# Fitting a nanobody to ribonuclease VapC

A phenylalanine on a helix, with other aromatic side chains around it, marks this site on the target, ribonuclease VapC from Bacteroidota. The binder is a 117-residue nanobody.

Target sequence: MICLDTSVFIDYFRKKNKERTLLFQLADQRKTFLTTSITKFEVLRGATKAQQFFWETIFGRIEVLPFDDESANIAADIFQKLKSQNKLIGIPDLLIASVAIQHQLPLATLNTREFEKVNDLKLYSN

Starting nanobody: QVQLQESGGGLVQPGGSLRLSCAASGSTSGINLMGWYRQAPGKQRELVAAIPYGGLAAYADSVKGRFTISRDNAKNTVYLQMNSLKPEDTAVYYCTASEYDETYDYWGQGTQVTVSS

This is the structural model for those sequences.
Amino acid sequence: MICLDTSVFIDYFRKKNKERTLLFQLADQRKTFLTTSITKFEVLRGATKAQQFFWETIFGRIEVLPFDDESANIAADIFQKLKSQNKLIGIPDLLIASVAIQHQLPLATLNTREFEKVNDLKLYSN
Amino acid sequence: QVQLQESGGGLVQPGGSLRLSCAASGSTSGINLMGWYRQAPGKQRELVAAIPYGGLAAYADSVKGRFTISRDNAKNTVYLQMNSLKPEDTAVYYCTASEYDETYDYWGQGTQVTVSS
């Protein structure tokens, strides 16, 4: 099972050649996907009304993991570690990482440079 | 600018079929998502089906299994095949399109579909 970040969904939508997107390639390999409520928020807030319905239908077909109390504890721990190393990442990416770590899931992302900084996070490699 | 022109609406009996067409013209090279909304009298506009360029279709639960969206990318045209029509499908059907990076939807003028005995 693979957790998908925001960049994977946006890449799929914005490319004309859907077959070259990471999302399509993972689906073609019959991988099981999850995502986070943070990713759902990021995709929906940038969508037009027609796009929003399309996305809500897609998010109804995959499991969306919540950001909860345990996620918050993990996020705080990640933040303190990254702060002490002067390697802070953006808050949405931090929250996504915390949910993936909580569930022991590899994260698929096109933004590997940011997520590589989170030591406890497993990144999915093709 | 993109202009959308619907056709194929009409009056049909329950259980019947109609095929809607929507042709896009103008600056069409950036069109990604195409789809259909409908609005019944006194109700809010609702999405029926949508399909991104080269991607998979999405459907509202109320039409899944009865309606099929398809597109001809060479003609910049989207189709809605509507089978097993019910009186509750009676509405004005609007074509819509979005570009890859735009925060704006284009809308057609609408075509009336009436399902009645």

Numbering runs sequentially along each chain rather than by an antibody scheme. The phenylalanine is target F54, which starts against binder L33, P52 and A58. Every structure and outcome here is a computed prediction, with nothing measured in a lab. Each candidate is made from the running best, initially the starting nanobody.

## 1. P52->L

True or false: P52->L changes predicted binding very little? True, so proline stays. In CDR2, proline rests on target F54, while leucine also reaches target Y12 and F13. Binder N32 loses its packing on target F13, which may offset the gain.

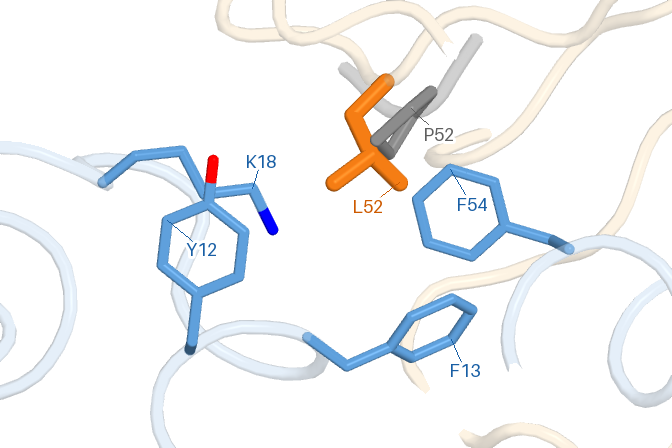
P52->L near target Y12, F13, K18 and F54, with the old side chain gray, the new one orange and target residues blue. Only one of the repeated predictions is pictured each time, with dashes for its possible hydrogen bonds; a bond that most other predictions lack is treated as absent in the text.

## 2. L33->F + A58->D

Would L33->F + A58->D strengthen the binder's grip? No, the predicted grip weakens. L33 in CDR1 nestles among target F13, Q51 and F54, and A58 in CDR2 lies against target F54 and T57. The candidate cannot be placed reliably. Either added bulk or a charge beside an aromatic ring could be responsible.

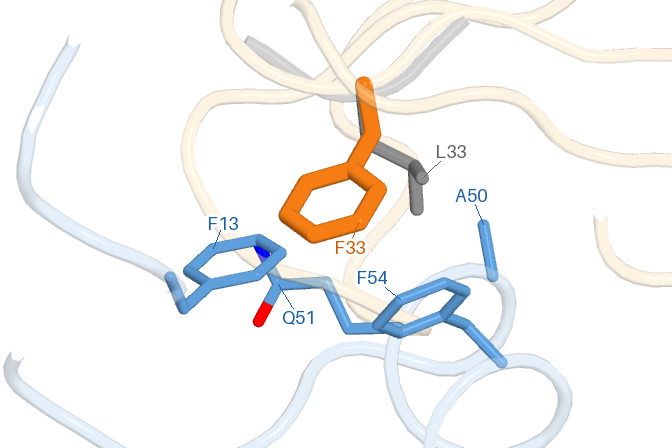
L33->F laid onto the earlier design's pose, with target F13, A50, Q51 and F54.

## 3. N32->A + L56->I

Does N32->A + L56->I bring stronger binding? Yes, stronger binding is predicted, and both substitutions carry forward. In CDR1, alanine gives up asparagine's hydrogen bond to the target F13 backbone but still touches that residue. In CDR2, L56 only grazes target Y12 and F54, whereas I56 leans on target R61. Binder K64 also ceases to sit near that like-charged arginine, and target F53 gains packing. Either substitution could supply the benefit.

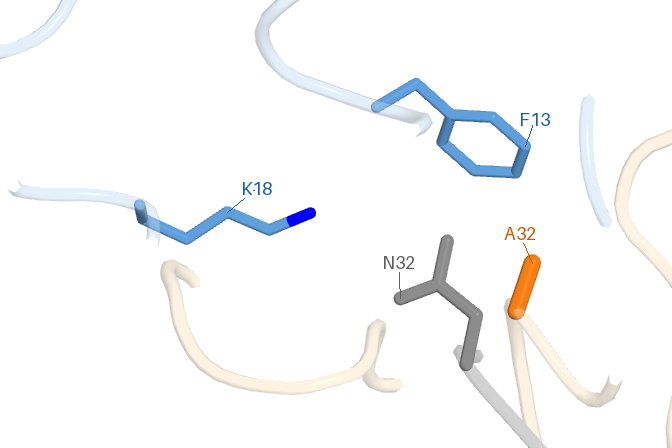
N32->A with target F13 and K18.

## 4. L33->Y

How does L33->Y bind compared with the running best? Far more weakly, in the prediction. Leucine fits among target F13, A50, Q51 and F54, and tyrosine leaves no dependable binding arrangement. The space is probably too tight for a ring, consistent with the earlier candidate carrying phenylalanine.

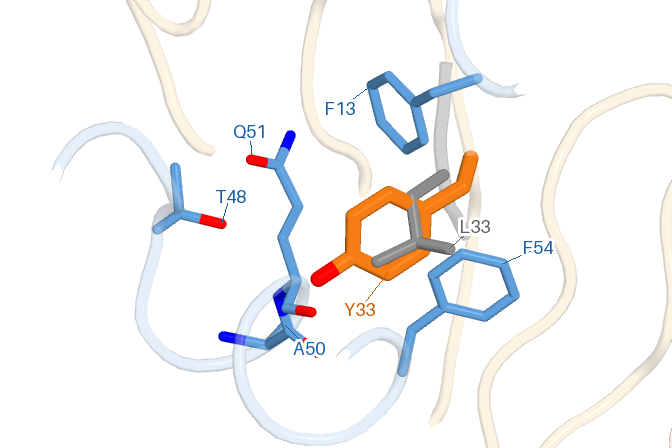
L33->Y with target F13, T48, A50, Q51 and F54.

## 5. G54->Y + Y59->L

True or false: G54->Y + Y59->L makes little difference? False; modelled binding deteriorates sharply. These CDR2 residues only brush target K18 and F53, respectively, and the candidate's placement is uncertain, so contacts do not explain the loss. Either original residue may support the loop's shape.

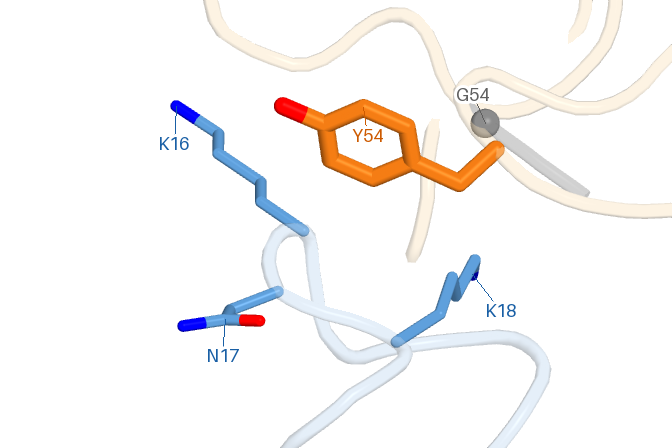
G54->Y with target K16, N17 and K18.

## 6. S98->A

Would S98->A tighten the grip? No, it loosens the computed grip. Serine in CDR3 both touches target Q51 and hydrogen-bonds to it. Alanine keeps the contact but lacks the hydroxyl, suggesting that the bond matters.

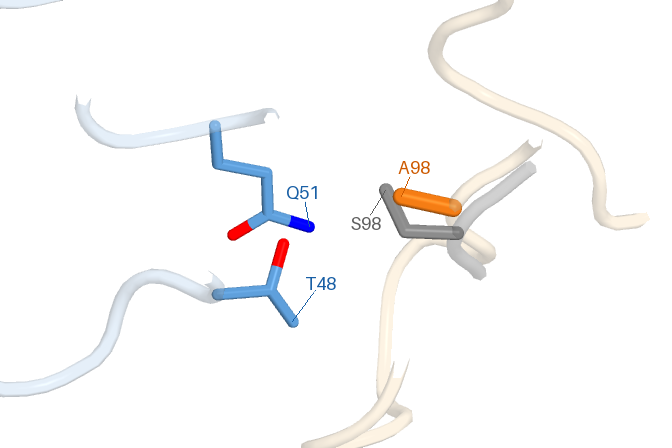
S98->A with target T48 and Q51.

## 7. I56->D + D105->E

Does I56->D + D105->E improve on the running best? No, predicted binding weakens greatly. Beforehand, I56 lies against target R61, and D105 in CDR3 hydrogen-bonds to target T48 and the target A50 backbone. Afterwards, no trustworthy pose emerges. Losing a hydrophobic side chain or lengthening the acid could each contribute.

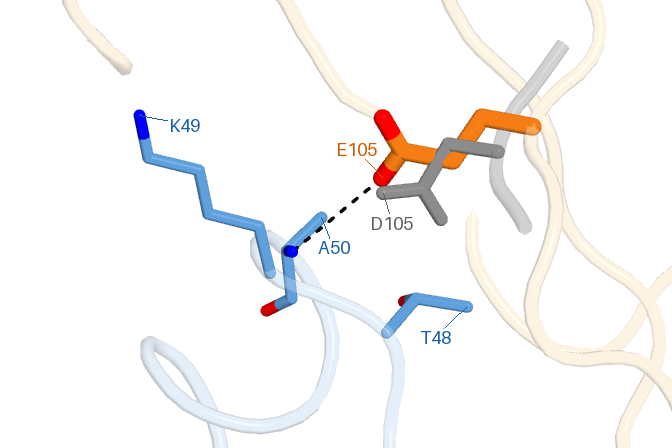
D105->E with target T48, K49 and A50.

## 8. P52->D

How does P52->D compare with the running best? It is predicted to bind more tightly and is kept. Aspartate preserves proline's contact with target F54 and adds packing and a hydrogen bond to target Y12, whose hydroxyl plausibly suits a short acid. Nearby, binder I56 settles against target Y12 and F54, and the binder A57 backbone bonds to target R61.

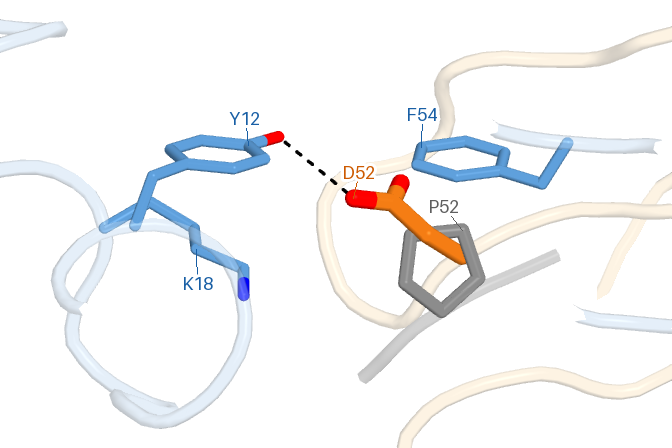
P52->D with target Y12, K18 and F54.

## 9. E102->K

True or false: E102->K leaves binding much the same? False; predicted binding improves, and lysine carries forward. Both residues at this CDR3 position only skim target T48 and Q51. Elsewhere, binder L33 picks up contact with target F13, and binder A60 with target F53, but no direct contact explains why reversing the charge helps.

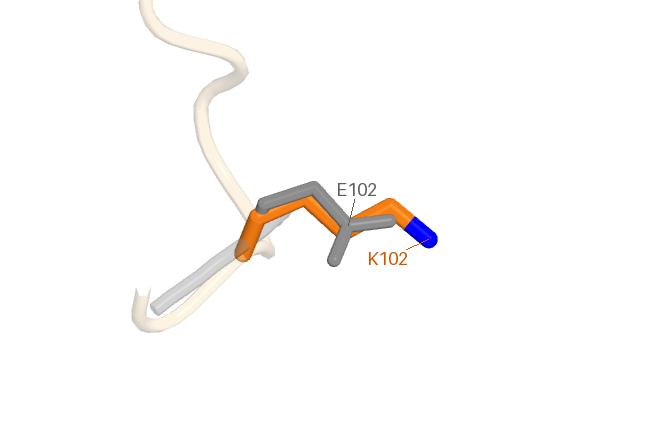
E102->K, with no target residue close enough to draw.

## 10. A57->P + T103->G

Would A57->P + T103->G strengthen the grip? No, computed binding stays roughly where it was, and neither is kept. Position 57 in CDR2 loses its backbone hydrogen bond to target R61, while position 103 in CDR3 hardly meets target T48 before or after. Both appear tolerant of change.

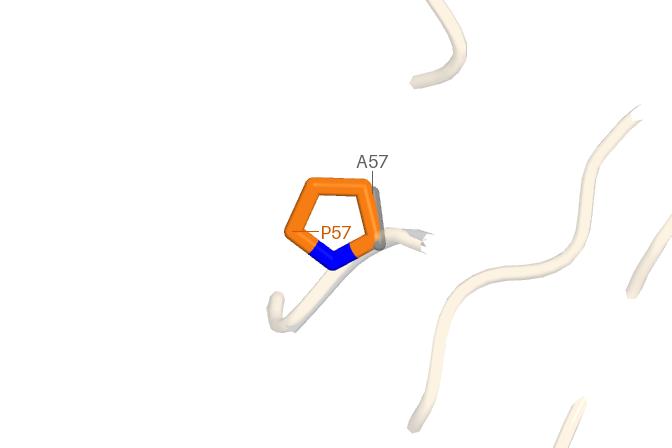
A57->P, with no target residue near enough to show.

## 11. D52->E + G54->A + E99->D

Does D52->E + G54->A + E99->D give stronger binding? No, modelled binding weakens. Glutamate trades the hydrogen bond to target Y12 for a salt bridge with target K18, which binder A54 now touches too. Position 99 in CDR3 keeps its backbone bond to target Q51. The lost tyrosine bond is a plausible cause, though no substitution is isolated.

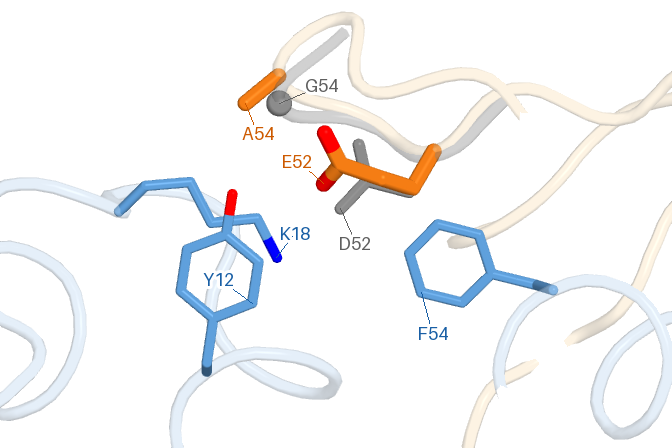
D52->E + G54->A with target Y12, K18 and F54.

## 12. A32->G + Y59->R

How does A32->G + Y59->R fare against the running best? It is expected to bind far more weakly. Glycine loses alanine's hold on target F13, while arginine, like tyrosine, scarcely reaches target F53. Binder A50 also leaves target F53, and binder D105 loses its bond to the target A50 backbone. Either substitution might unsettle the wider interface.

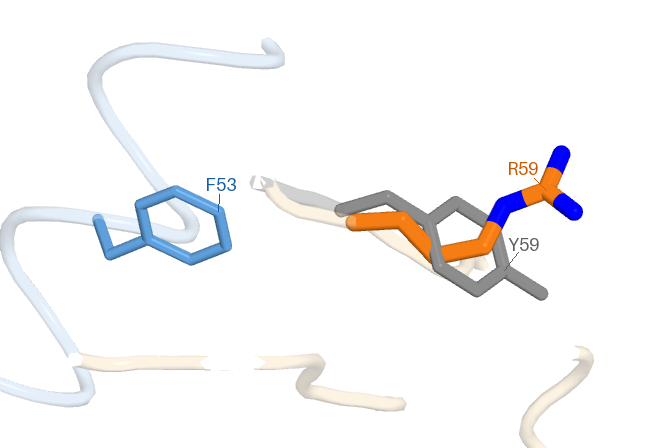
Y59->R with target F53.

## 13. L33->V

True or false: L33->V has little effect? False; predicted binding falls steeply. Leucine spans target F13, A50, Q51 and F54, but valine reaches only the first. Valine seems too short for a space where rings seem too bulky.

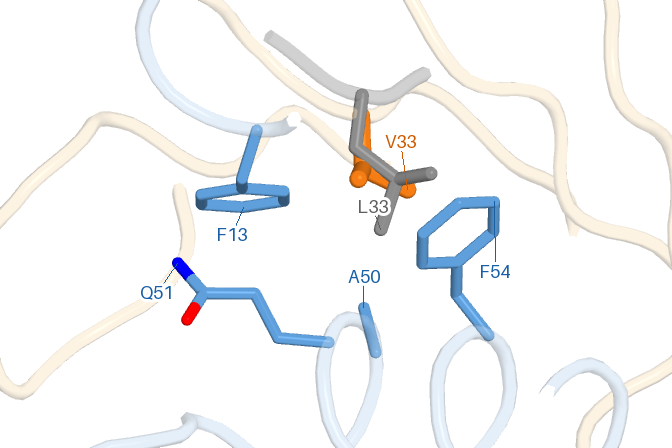
L33->V with target F13, A50, Q51 and F54.

## 14. A57->P

Would A57->P alone firm up the grip? No, modelled binding hardly moves, so alanine remains. This time the backbone bond to target R61 survives, although binder I56 loses contact with target I58. A bond made through the backbone may depend little on the side chain.

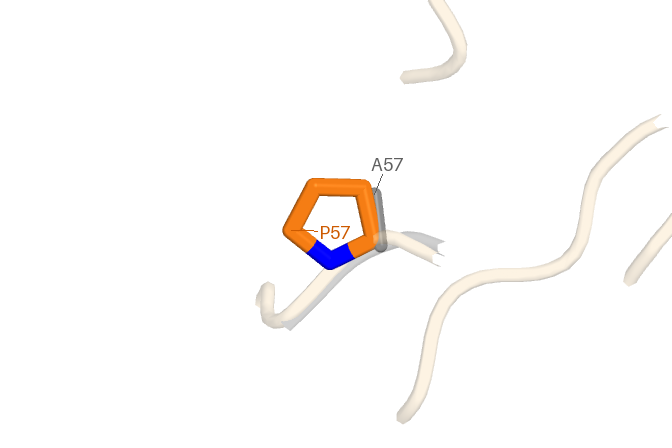
A57->P, with no target residue within drawing range.

## 15. A58->S + S98->A

Does A58->S + S98->A produce stronger binding? No, predicted binding is much weaker. Position 58 stays on target F53 but swaps packing for a hydrogen bond at target T57, and position 98 loses its bond to target Q51. Binder D52 also stops packing against target Y12. S98->A hurts by itself in candidate 6, and the larger loss here hints that a polar residue at 58 adds a cost.

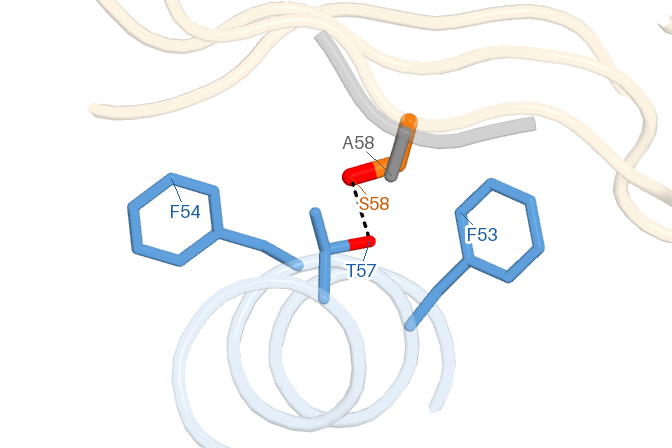
A58->S with target F53, F54 and T57.

## 16. Y100->A + T103->G + D105->E

How does Y100->A + T103->G + D105->E bind relative to the running best? More tightly, as modelled, and all three CDR3 substitutions are kept. Alanine retains tyrosine's contacts with target F13 and R14 but not target I10, and position 103 remains peripheral. Glutamate still touches target T48 and bonds to the target A50 backbone, though the hydrogen bond to the threonine goes.

These contacts do not explain the gain or single out a substitution. Since E105 is acceptable here, I56->D becomes the likelier culprit in candidate 7.

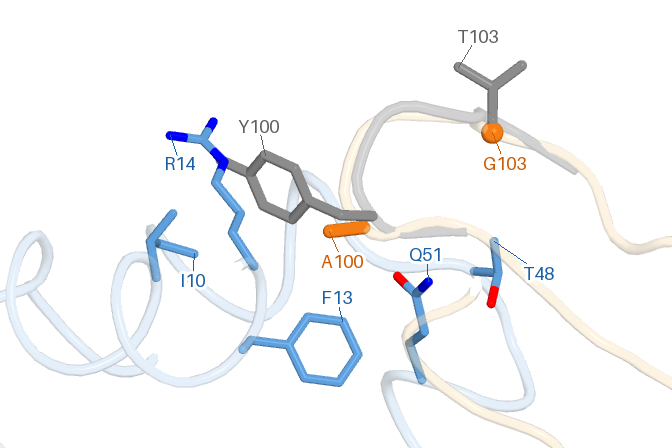
Y100->A + T103->G with target I10, F13, R14, T48 and Q51.

## 17. D52->V

True or false: D52->V barely alters binding? False; computed binding deteriorates. Valine lies against target F13 and F54 but gives up aspartate's packing and hydrogen bond with target Y12. New hydrogen bonds from binder Y53 and E105 apparently do not compensate.

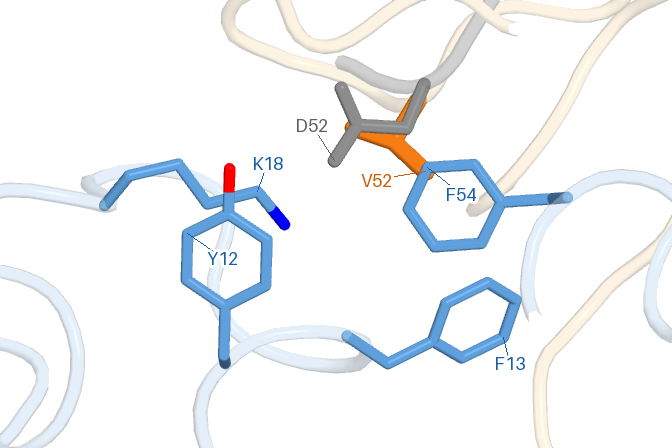
D52->V with target Y12, F13, K18 and F54.

## What this target wants

The best design overall is candidate 16, carrying N32->A + P52->D + L56->I + Y100->A + E102->K + T103->G + D105->E. It is predicted to bind far better than the start, with a confidently modelled interface.

Final nanobody: QVQLQESGGGLVQPGGSLRLSCAASGSTSGIALMGWYRQAPGKQRELVAAIDYGGIAAYADSVKGRFTISRDNAKNTVYLQMNSLKPEDTAVYYCTASEADKGYEYWGQGTQVTVSS

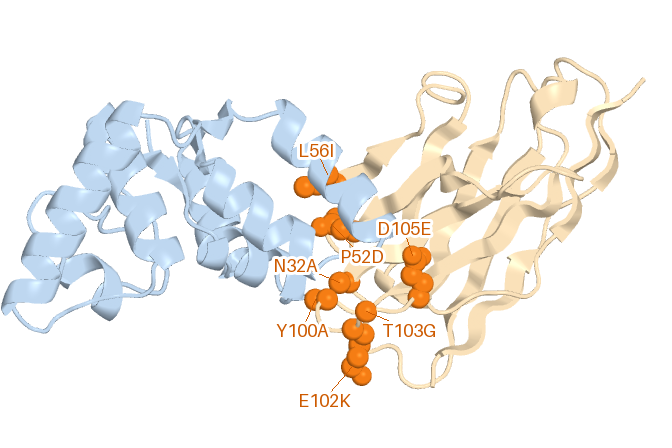
The final complex, with the target pale blue, the binder pale orange and side chains that differ from the start as orange spheres.

The predictions favor closely fitted aliphatic side chains over the target's aromatic patch of Y12, F13, F53 and F54. On the binder, that means leucine at 33, alanine at 32 and 58, and isoleucine at 56, supported by A50 and framework L47.

They also favor specific polar partners around the patch: binder D52 for target Y12, binder S98 for target Q51, and an acid at binder 105 for the target A50 backbone. Binder D101 forms a salt bridge with target R14, though no candidate tests it.

The clearest predicted penalties come from changing the size of binder L33 or removing the hydrogen-bonding groups of binder D52 and S98. Combined substitutions suggest, less firmly, avoiding glycine at binder 32, an acid at 56, polar residues at 58, and replacements for binder G54 or Y59.